Minibinder design against a Bacillaceae transketolase C-terminal domain-containing protein

Target sequence: MQLNDINLENHNYTLQKKYEEIKQNEARFDTYRTEDAEYFVVAYGTVSRICKNVIDAARKQGIKVGMIRPITLWPFPEQPFVEYRELAKSFLTVEMNTGQMVEDVRLAVNGRAPVSFFGRTGGVIPSQSEILEAIINLAGGEQ

Starting binder sequence: DKVYADKDYIIIYLDDDGNYIKFDIDKSKKDRFKIYDDDGYLVAMVRRLSDDIFVFTIFDKDGNIVNVYEVDVNDYSQ

In silico complex, binder last:
Amino acid sequence: MQLNDINLENHNYTLQKKYEEIKQNEARFDTYRTEDAEYFVVAYGTVSRICKNVIDAARKQGIKVGMIRPITLWPFPEQPFVEYRELAKSFLTVEMNTGQMVEDVRLAVNGRAPVSFFGRTGGVIPSQSEILEAIINLAGGEQ
Amino acid sequence: DKVYADKDYIIIYLDDDGNYIKFDIDKSKKDRFKIYDDDGYLVAMVRRLSDDIFVFTIFDKDGNIVNVYEVDVNDYSQ
């Protein structure tokens, strides 16, 4: 290994670290009713908009459910999952696919809590009754 | 007055056209119920919170939540 090759490798590591710090600063999310939540819905985009009403209905039934809504998927916002994974009884992703965001959530939760998936394909938006049923089953599965 | 109740049943009128659901109060320990229309669409989920208190979540045929009612049957004792 020549001296120039070692210097180039060290420079590349420095650039990579700066790039990763920029990406983490650009990750965005918000939350809905997570302060006292025991169960966490994870949803993005169109699906997240319909989940708020479902969460309110589930809470009227006594289920302490909240939502983490990623705004960016790349970079994925890991911070809220790291914060809640030690307290959560379970996470549920609700998606319009066969399970893409759920893999990012599982990585961020790192086995500290169960992560479940509910999804519809073919351009079908999950209905509020389907999402509410999934939340009820999530909470009732610990009986 | 969309809701009528007594110790035996709860009626919820869904619209001004006379459509309604009727829920017979079950004496069992069951605390979760589903109500379907004649076409097989889910109209309501019911959660029994106590002997006298029930939560009805009402859906349209697309599965959207259109109303949620908390019914205490003691409020209707006449």
């Amino acid at each position: 290994m020549q001296l120039n090759d070692i210097n180039l490798e060290n420079h590349n590591y420095t650039l990579q670290k700066k790039y990763e710090e920029i990406k983490q600063n650009e990750a965005r999310f918000d939350t809905y009713r997570t302060e006292d939540a025991e169960y966490f819905v994870v949803a993005y985009g169109t699906v997240s908009r319909i989940c708020k009403n479902v969460i309110d209905a589930a809470r009227k039934q006594g289920i302490k459910v909240g939502m983490i809504r990623p705004i960016t998927l790349w970079p994925f916002p890991e911070q809220p999952f790291v914060e809640y994974r030690e307290l959560a009884k379970s996470f549920l992703t609700v998606e319009m696919n066969t399970g893409q965001m759920v893999e990012d959530v599982r990585l961020a939760v790192n086995g500290r809590a169960p992560v479940s998936f509910f999804g519809r394909t073919g351009g079908v938006i999950p209905s509020q009754s389907e999402i509410l049923e999934a939340i009820i089953n999530l909470a009732g599965g610990e009986q | 007055d969309k809701v009528y109740a007594d110790k035996d049943y709860i009626i919820i009128y869904l619209d001004d056209d006379g459509n309604y659901i009727k829920f017979d109060i079950d004496k069992s320990k069951k605390d979760r119920f589903k109500i379907y229309d004649d076409d097989g669409y889910l109209v309501a989920m019911v959660r029994r919170l106590s002997d006298d208190i029930f939560v009805f979540t009402i859906f349209d045929k697309d599965g959207n939540i259109v109303n949620v009612y908390e019914v205490d049957v003691n409020d209707y004792s006449q």

All structures and binding outcomes described here are computed rather than measured.

1. L42A ranks lower than the starting design, which remains the current lead. Binder L42 sits in a loop and only grazes target S129, and alanine makes no lasting contact there. Binder F59 gains packing against target L132, so the contacts do not readily explain the drop.

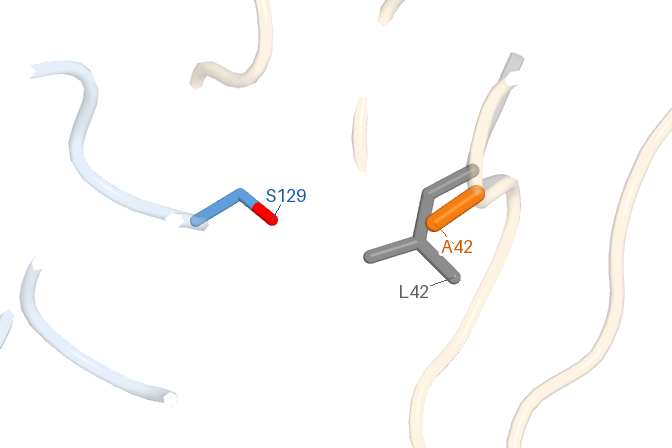
Binder mutation L42A near target S129, with the old side chain in gray, the new one in orange and the target in blue. Each close-up shows one of several predicted models, with close polar atoms joined by dashes; only those that persist from model to model count as bonds in the text.

2. F59Q+I65Q is predicted to bind much more weakly. In the current lead, F59 on strand 6 rests against target S129, while loop residue I65 packs against target V54 and Q128 and forms a backbone hydrogen bond to Q128. The variant cannot be placed reliably on the target. Polar glutamines probably replace this hydrophobic packing poorly, though their separate effects are unknown.

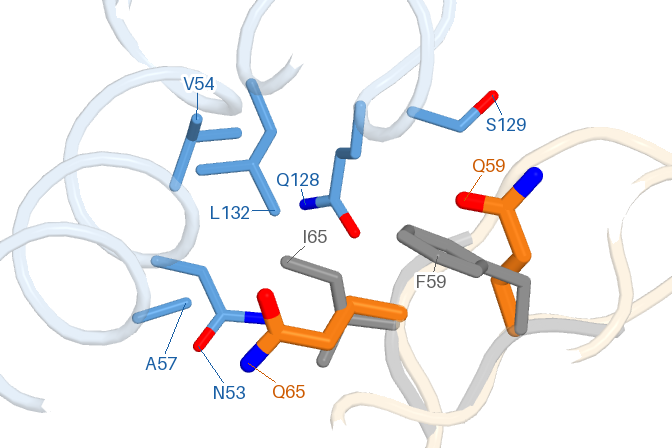
F59Q+I65Q laid onto the earlier design's pose, with target N53, V54, A57, Q128, S129 and L132.

3. L49Q+F59A is predicted to destabilize the complex. Binder position 49, on strand 5, loses its packing against target Q61, and A59 hardly reaches target S129. Binder M45 also leaves target E133. New contacts from binder R32 and K34 apparently do not make up for the loss of two large nonpolar side chains.

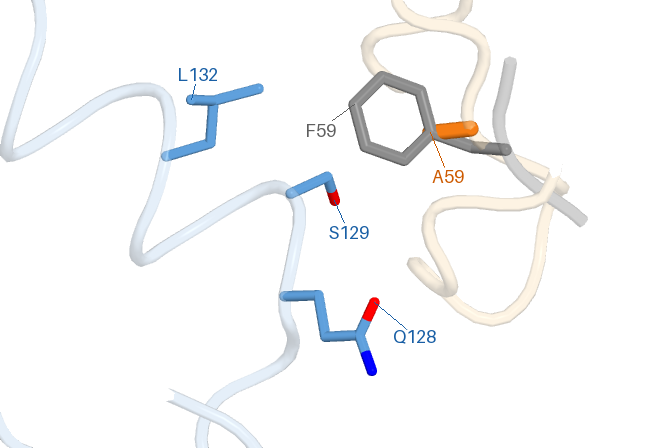
F59A beside target Q128, S129 and L132.

4. K34L+R47H ranks far lower. Binder K34, on strand 4, forms a salt bridge with target E133, whereas leucine finds no steady partner. On strand 5, H47 still lies against target Q61 as arginine did. The lost charge pair is a plausible cause, but the histidine may contribute.

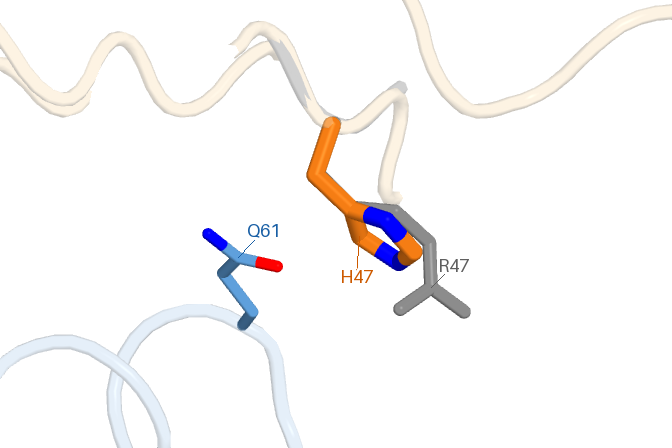
R47H beside target Q61.

5. R32Y is predicted to bind more tightly and becomes the current lead. Tyrosine on strand 4 packs against target I136, as arginine did. Elsewhere, binder M45 reaches target I136, binder R47 hydrogen-bonds to target Q61, and binder V55 meets target K60. An aromatic ring may suit the nonpolar isoleucine better than a charged side chain does.

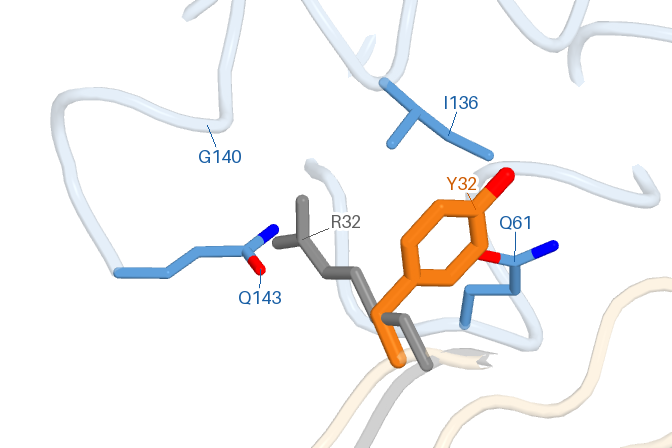
R32Y with target Q61, I136, G140 and Q143.

6. With I65V, predicted binding is much weaker. The binder loop keeps its backbone hydrogen bond to target Q128 but loses its packing against target V54 and Q128. Binder M45 also leaves target I136, while binder T57 gains a hydrogen bond to target Q61. Valine is just one carbon smaller, which suggests that this site needs isoleucine's reach as well as its hydrophobicity.

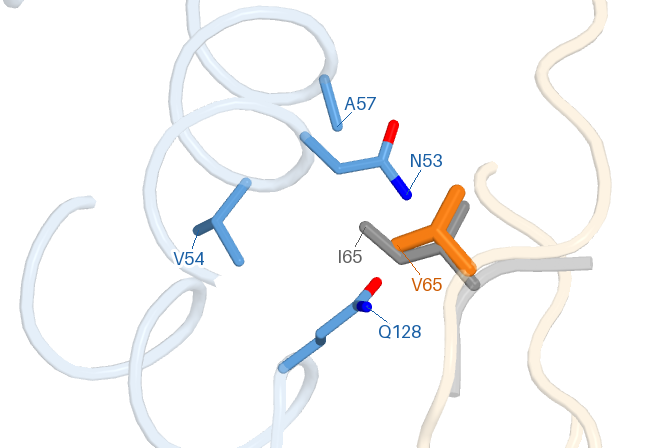
I65V with target N53, V54, A57 and Q128.

7. T57F is predicted to destabilize the complex greatly. Binder T57, on strand 6, only brushes target A57, Q61 and L132, and phenylalanine packs against them all. However, binder M45 loses target I136 and binder V55 loses target K60. The ring may be too bulky, gaining its contacts at its neighbors' expense.

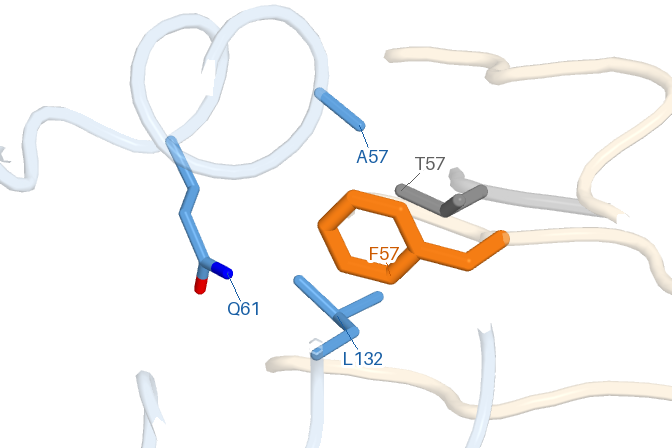
T57F facing target A57, Q61 and L132.

8. R47V+V55T ranks far below the current lead. There, binder R47 packs against and hydrogen-bonds to target Q61, and V55 on strand 6 rests on target K60. The variant has no dependable binding geometry. Valine cannot supply arginine's side-chain hydrogen bond, and threonine makes a nonpolar contact more polar, so either could be responsible.

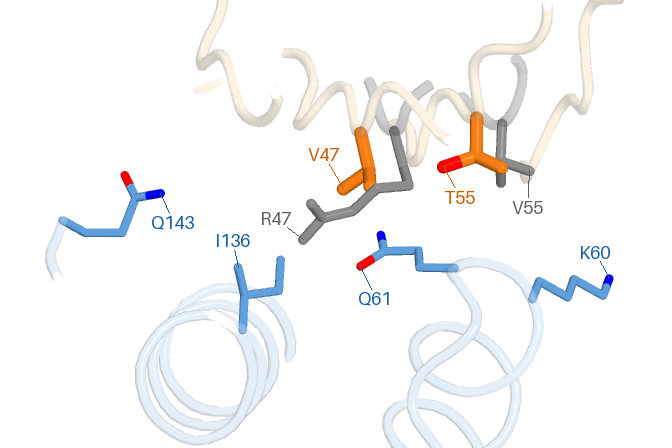
R47V+V55T with target K60, Q61, I136 and Q143.

9. N19V+R47A is predicted to bind far more weakly, and its placement on the target is uncertain. Binder N19 lies in a loop with no lasting target contact, while alanine removes the side chain that engaged target Q61. R47A is the likelier cause, although an effect of N19V on the binder's fold cannot be excluded.

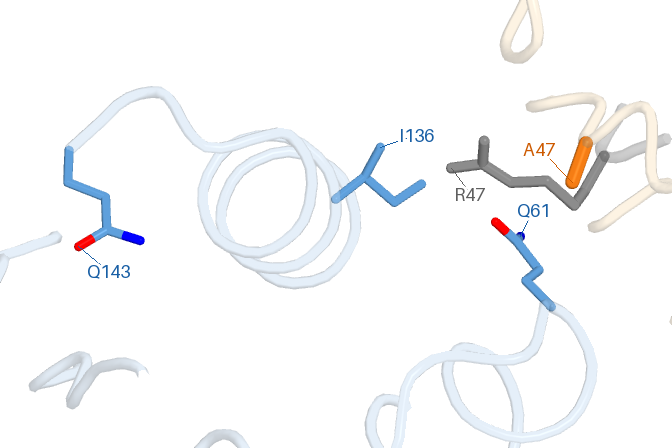
R47A with target Q61, I136 and Q143.

10. Y32W+K34S ranks much lower. Tryptophan keeps tyrosine's contact with target I136 and spreads onto target Q61, I63 and G141, while the hydrogen bonds around Q61 rearrange. Serine gives up the salt bridge to target E133. That loss may outweigh the broader packing, or the larger ring may itself fit poorly.

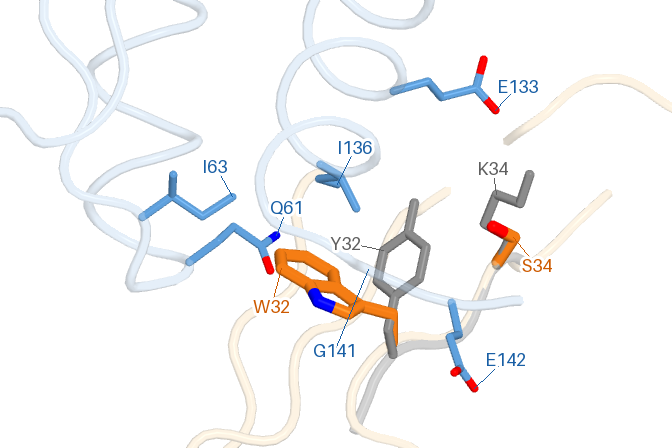
Y32W+K34S with target Q61, I63, E133, I136, G141 and E142.

11. T57V+N64R is predicted to stabilize the complex, and both mutations join the current lead. Binder V57 packs against target A57, Q61 and L132, which threonine only brushed. Binder M45 and V55 gain backbone hydrogen bonds to target Q61, and binder R47 now bonds to that residue's backbone instead. Loop position 64 only grazes target Q128 before and after. Valine, nonpolar and about threonine's size, is the likelier contributor, but it is not tested alone.

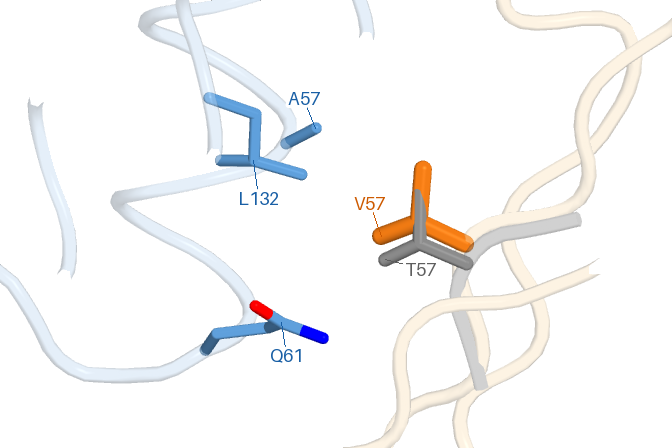
T57V facing target A57, Q61 and L132.

12. M45R+F59L ranks far lower. On strand 5, R45 retains methionine's packing against target L132 and E133, adding a salt bridge to E133 and a hydrogen bond to target S129. Binder L59 still rests on S129. The contacts do not explain the result, though burying a charge or losing the aromatic ring could be costly.

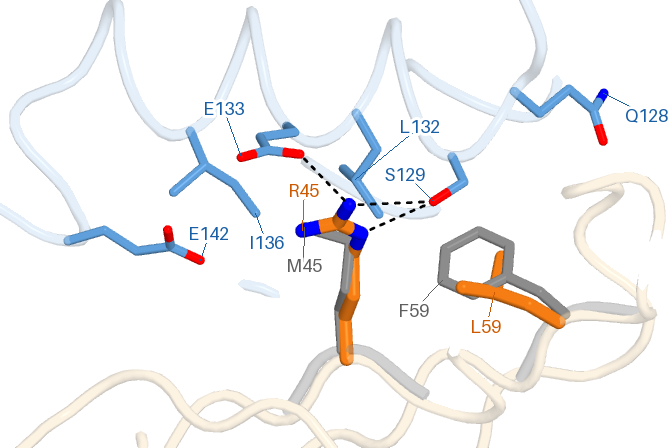
M45R+F59L with target Q128, S129, L132, E133, I136 and E142.

13. For R47L+L49F, binding is predicted to be much weaker. Both strand 5 positions pack against target Q61 in the current lead, and R47 also hydrogen-bonds to its backbone. No reliable arrangement emerges for the variant. Leucine cannot make that bond, and phenylalanine may crowd the site.

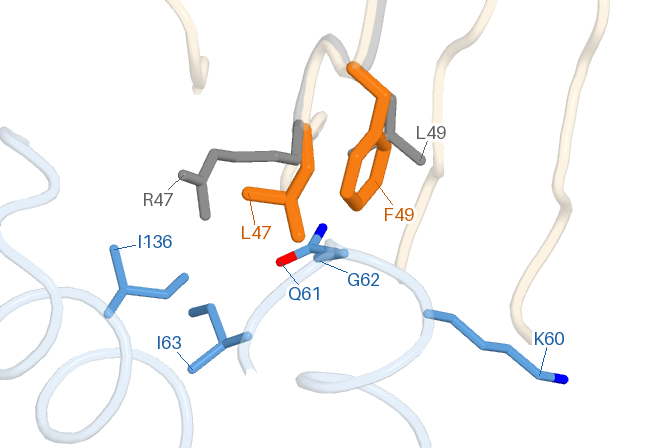
R47L+L49F laid onto the earlier design's pose, with target K60, Q61, G62, I63 and I136.

14. G63L+I65H is predicted to destabilize the complex severely, leaving its geometry unresolved. In the current lead, loop residue G63 makes backbone-to-backbone hydrogen bonds with target Q128 and S129, and binder I65 covers target V54 and Q128. Leucine may disfavor a loop shape that glycine allows, and the more polar histidine may fit isoleucine's site badly.

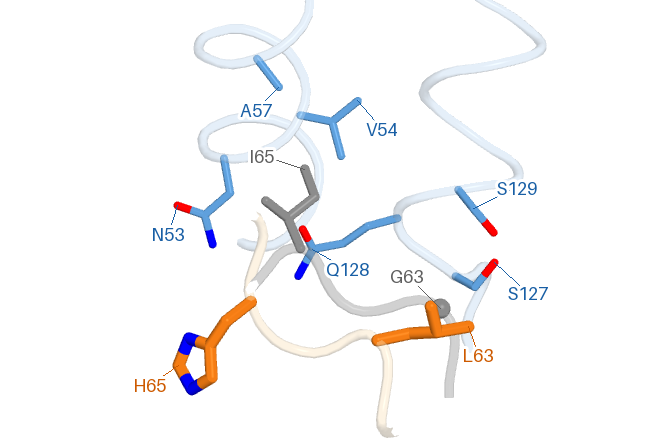
G63L+I65H with target N53, V54, A57, S127, Q128 and S129.

15. K34V ranks lower. The salt bridge to target E133 disappears, valine makes no steady contact, and the other contacts are unchanged. This single mutation supports the inference that the charge pair is useful, in agreement with the paired mutations in variants 4 and 10.

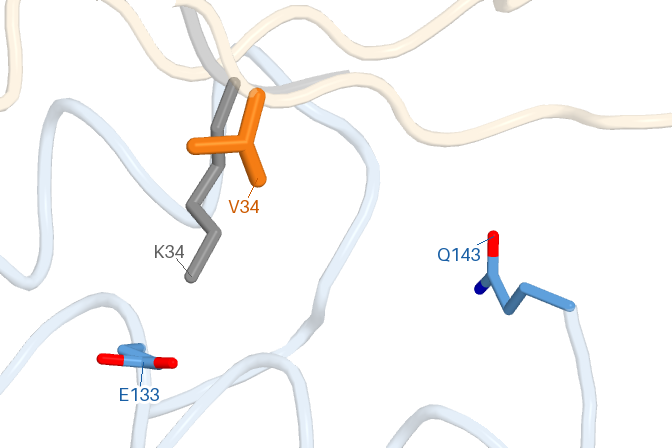
K34V with target E133 and Q143.

16. D31R+M45I is predicted to bind more tightly, and both mutations are carried forward. Binder I45 preserves methionine's backbone hydrogen bond to target Q61 and its packing against target L132 and E133, while binder R47 gains packing against target I63 and I136. Loop position 31 has no lasting target contact in either form. A β-branched residue may steady strand 5, but the charge reversal could also help from a distance.

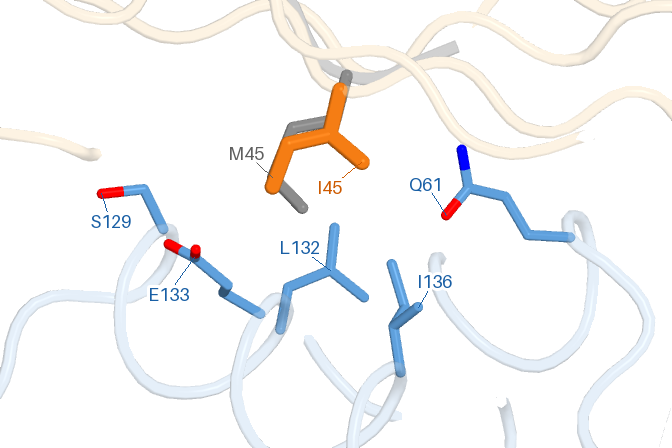
M45I with target Q61, S129, L132, E133 and I136.

17. R47A+V57T ranks below the current lead. Binder A47 still touches target Q61 but loses the hydrogen bond to its backbone and the packing against target I63 and I136. Binder T57 keeps target L132 and trades packing against target A57 and Q61 for a hydrogen bond to Q61. Binder I45 and V55 lose their backbone hydrogen bonds to that glutamine. New contacts with target I136 and Q143, from binder I45 and K30 respectively, apparently do not compensate.

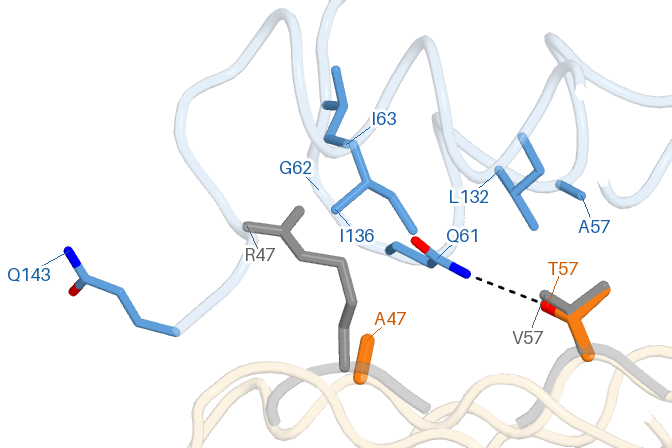
R47A+V57T with target A57, Q61, G62, I63, L132, I136 and Q143.

The best design overall is variant 16, which carries D31R+R32Y+M45I+T57V+N64R. It ranks far higher than the starting design, and its interface is predicted with confidence.

Final binder sequence: DKVYADKDYIIIYLDDDGNYIKFDIDKSKKRYFKIYDDDGYLVAIVRRLSDDIFVFVIFDKDGRIVNVYEVDVNDYSQ

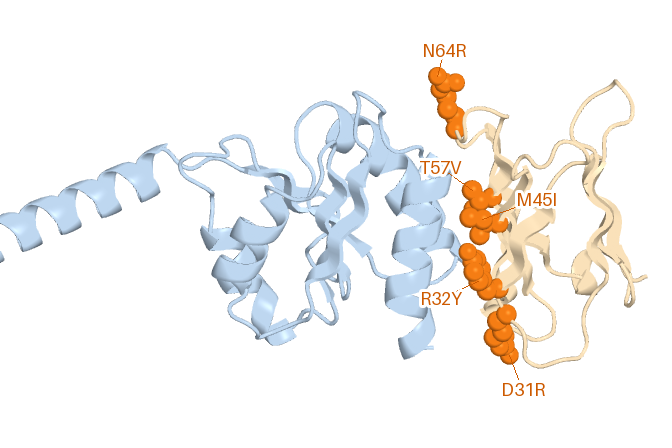
The final complex, with the target in pale blue, the binder in pale orange and the side chains that differ from the start as orange spheres.

The predictions favor a binder that lays closely fitting, mostly nonpolar strand residues across the target's helices. Target Q61 is the hub, contacted by binder I45, R47, L49, V55 and V57. Binder position 57 appears to need a small nonpolar side chain, and position 45 an uncharged hydrophobic one such as isoleucine. Arginine is favored at 47, where every replacement ranks lower, although each comes with a second mutation.

Around this center, the favored binder has tyrosine at 32 against target I136, lysine at 34 paired with target E133, phenylalanine at 59 on target S129, and valines at 55 and 68 on target K60. Its loop keeps G63 for backbone hydrogen bonding and I65 for packing against target V54 and Q128.

The predictions argue against shortening binder I65, putting a bulky ring at 57, removing the charge at 34, or making the nonpolar contact residues polar. Extra contacts alone are a poor guide, since the variants with F57, W32 and R45 all add some and still rank far lower.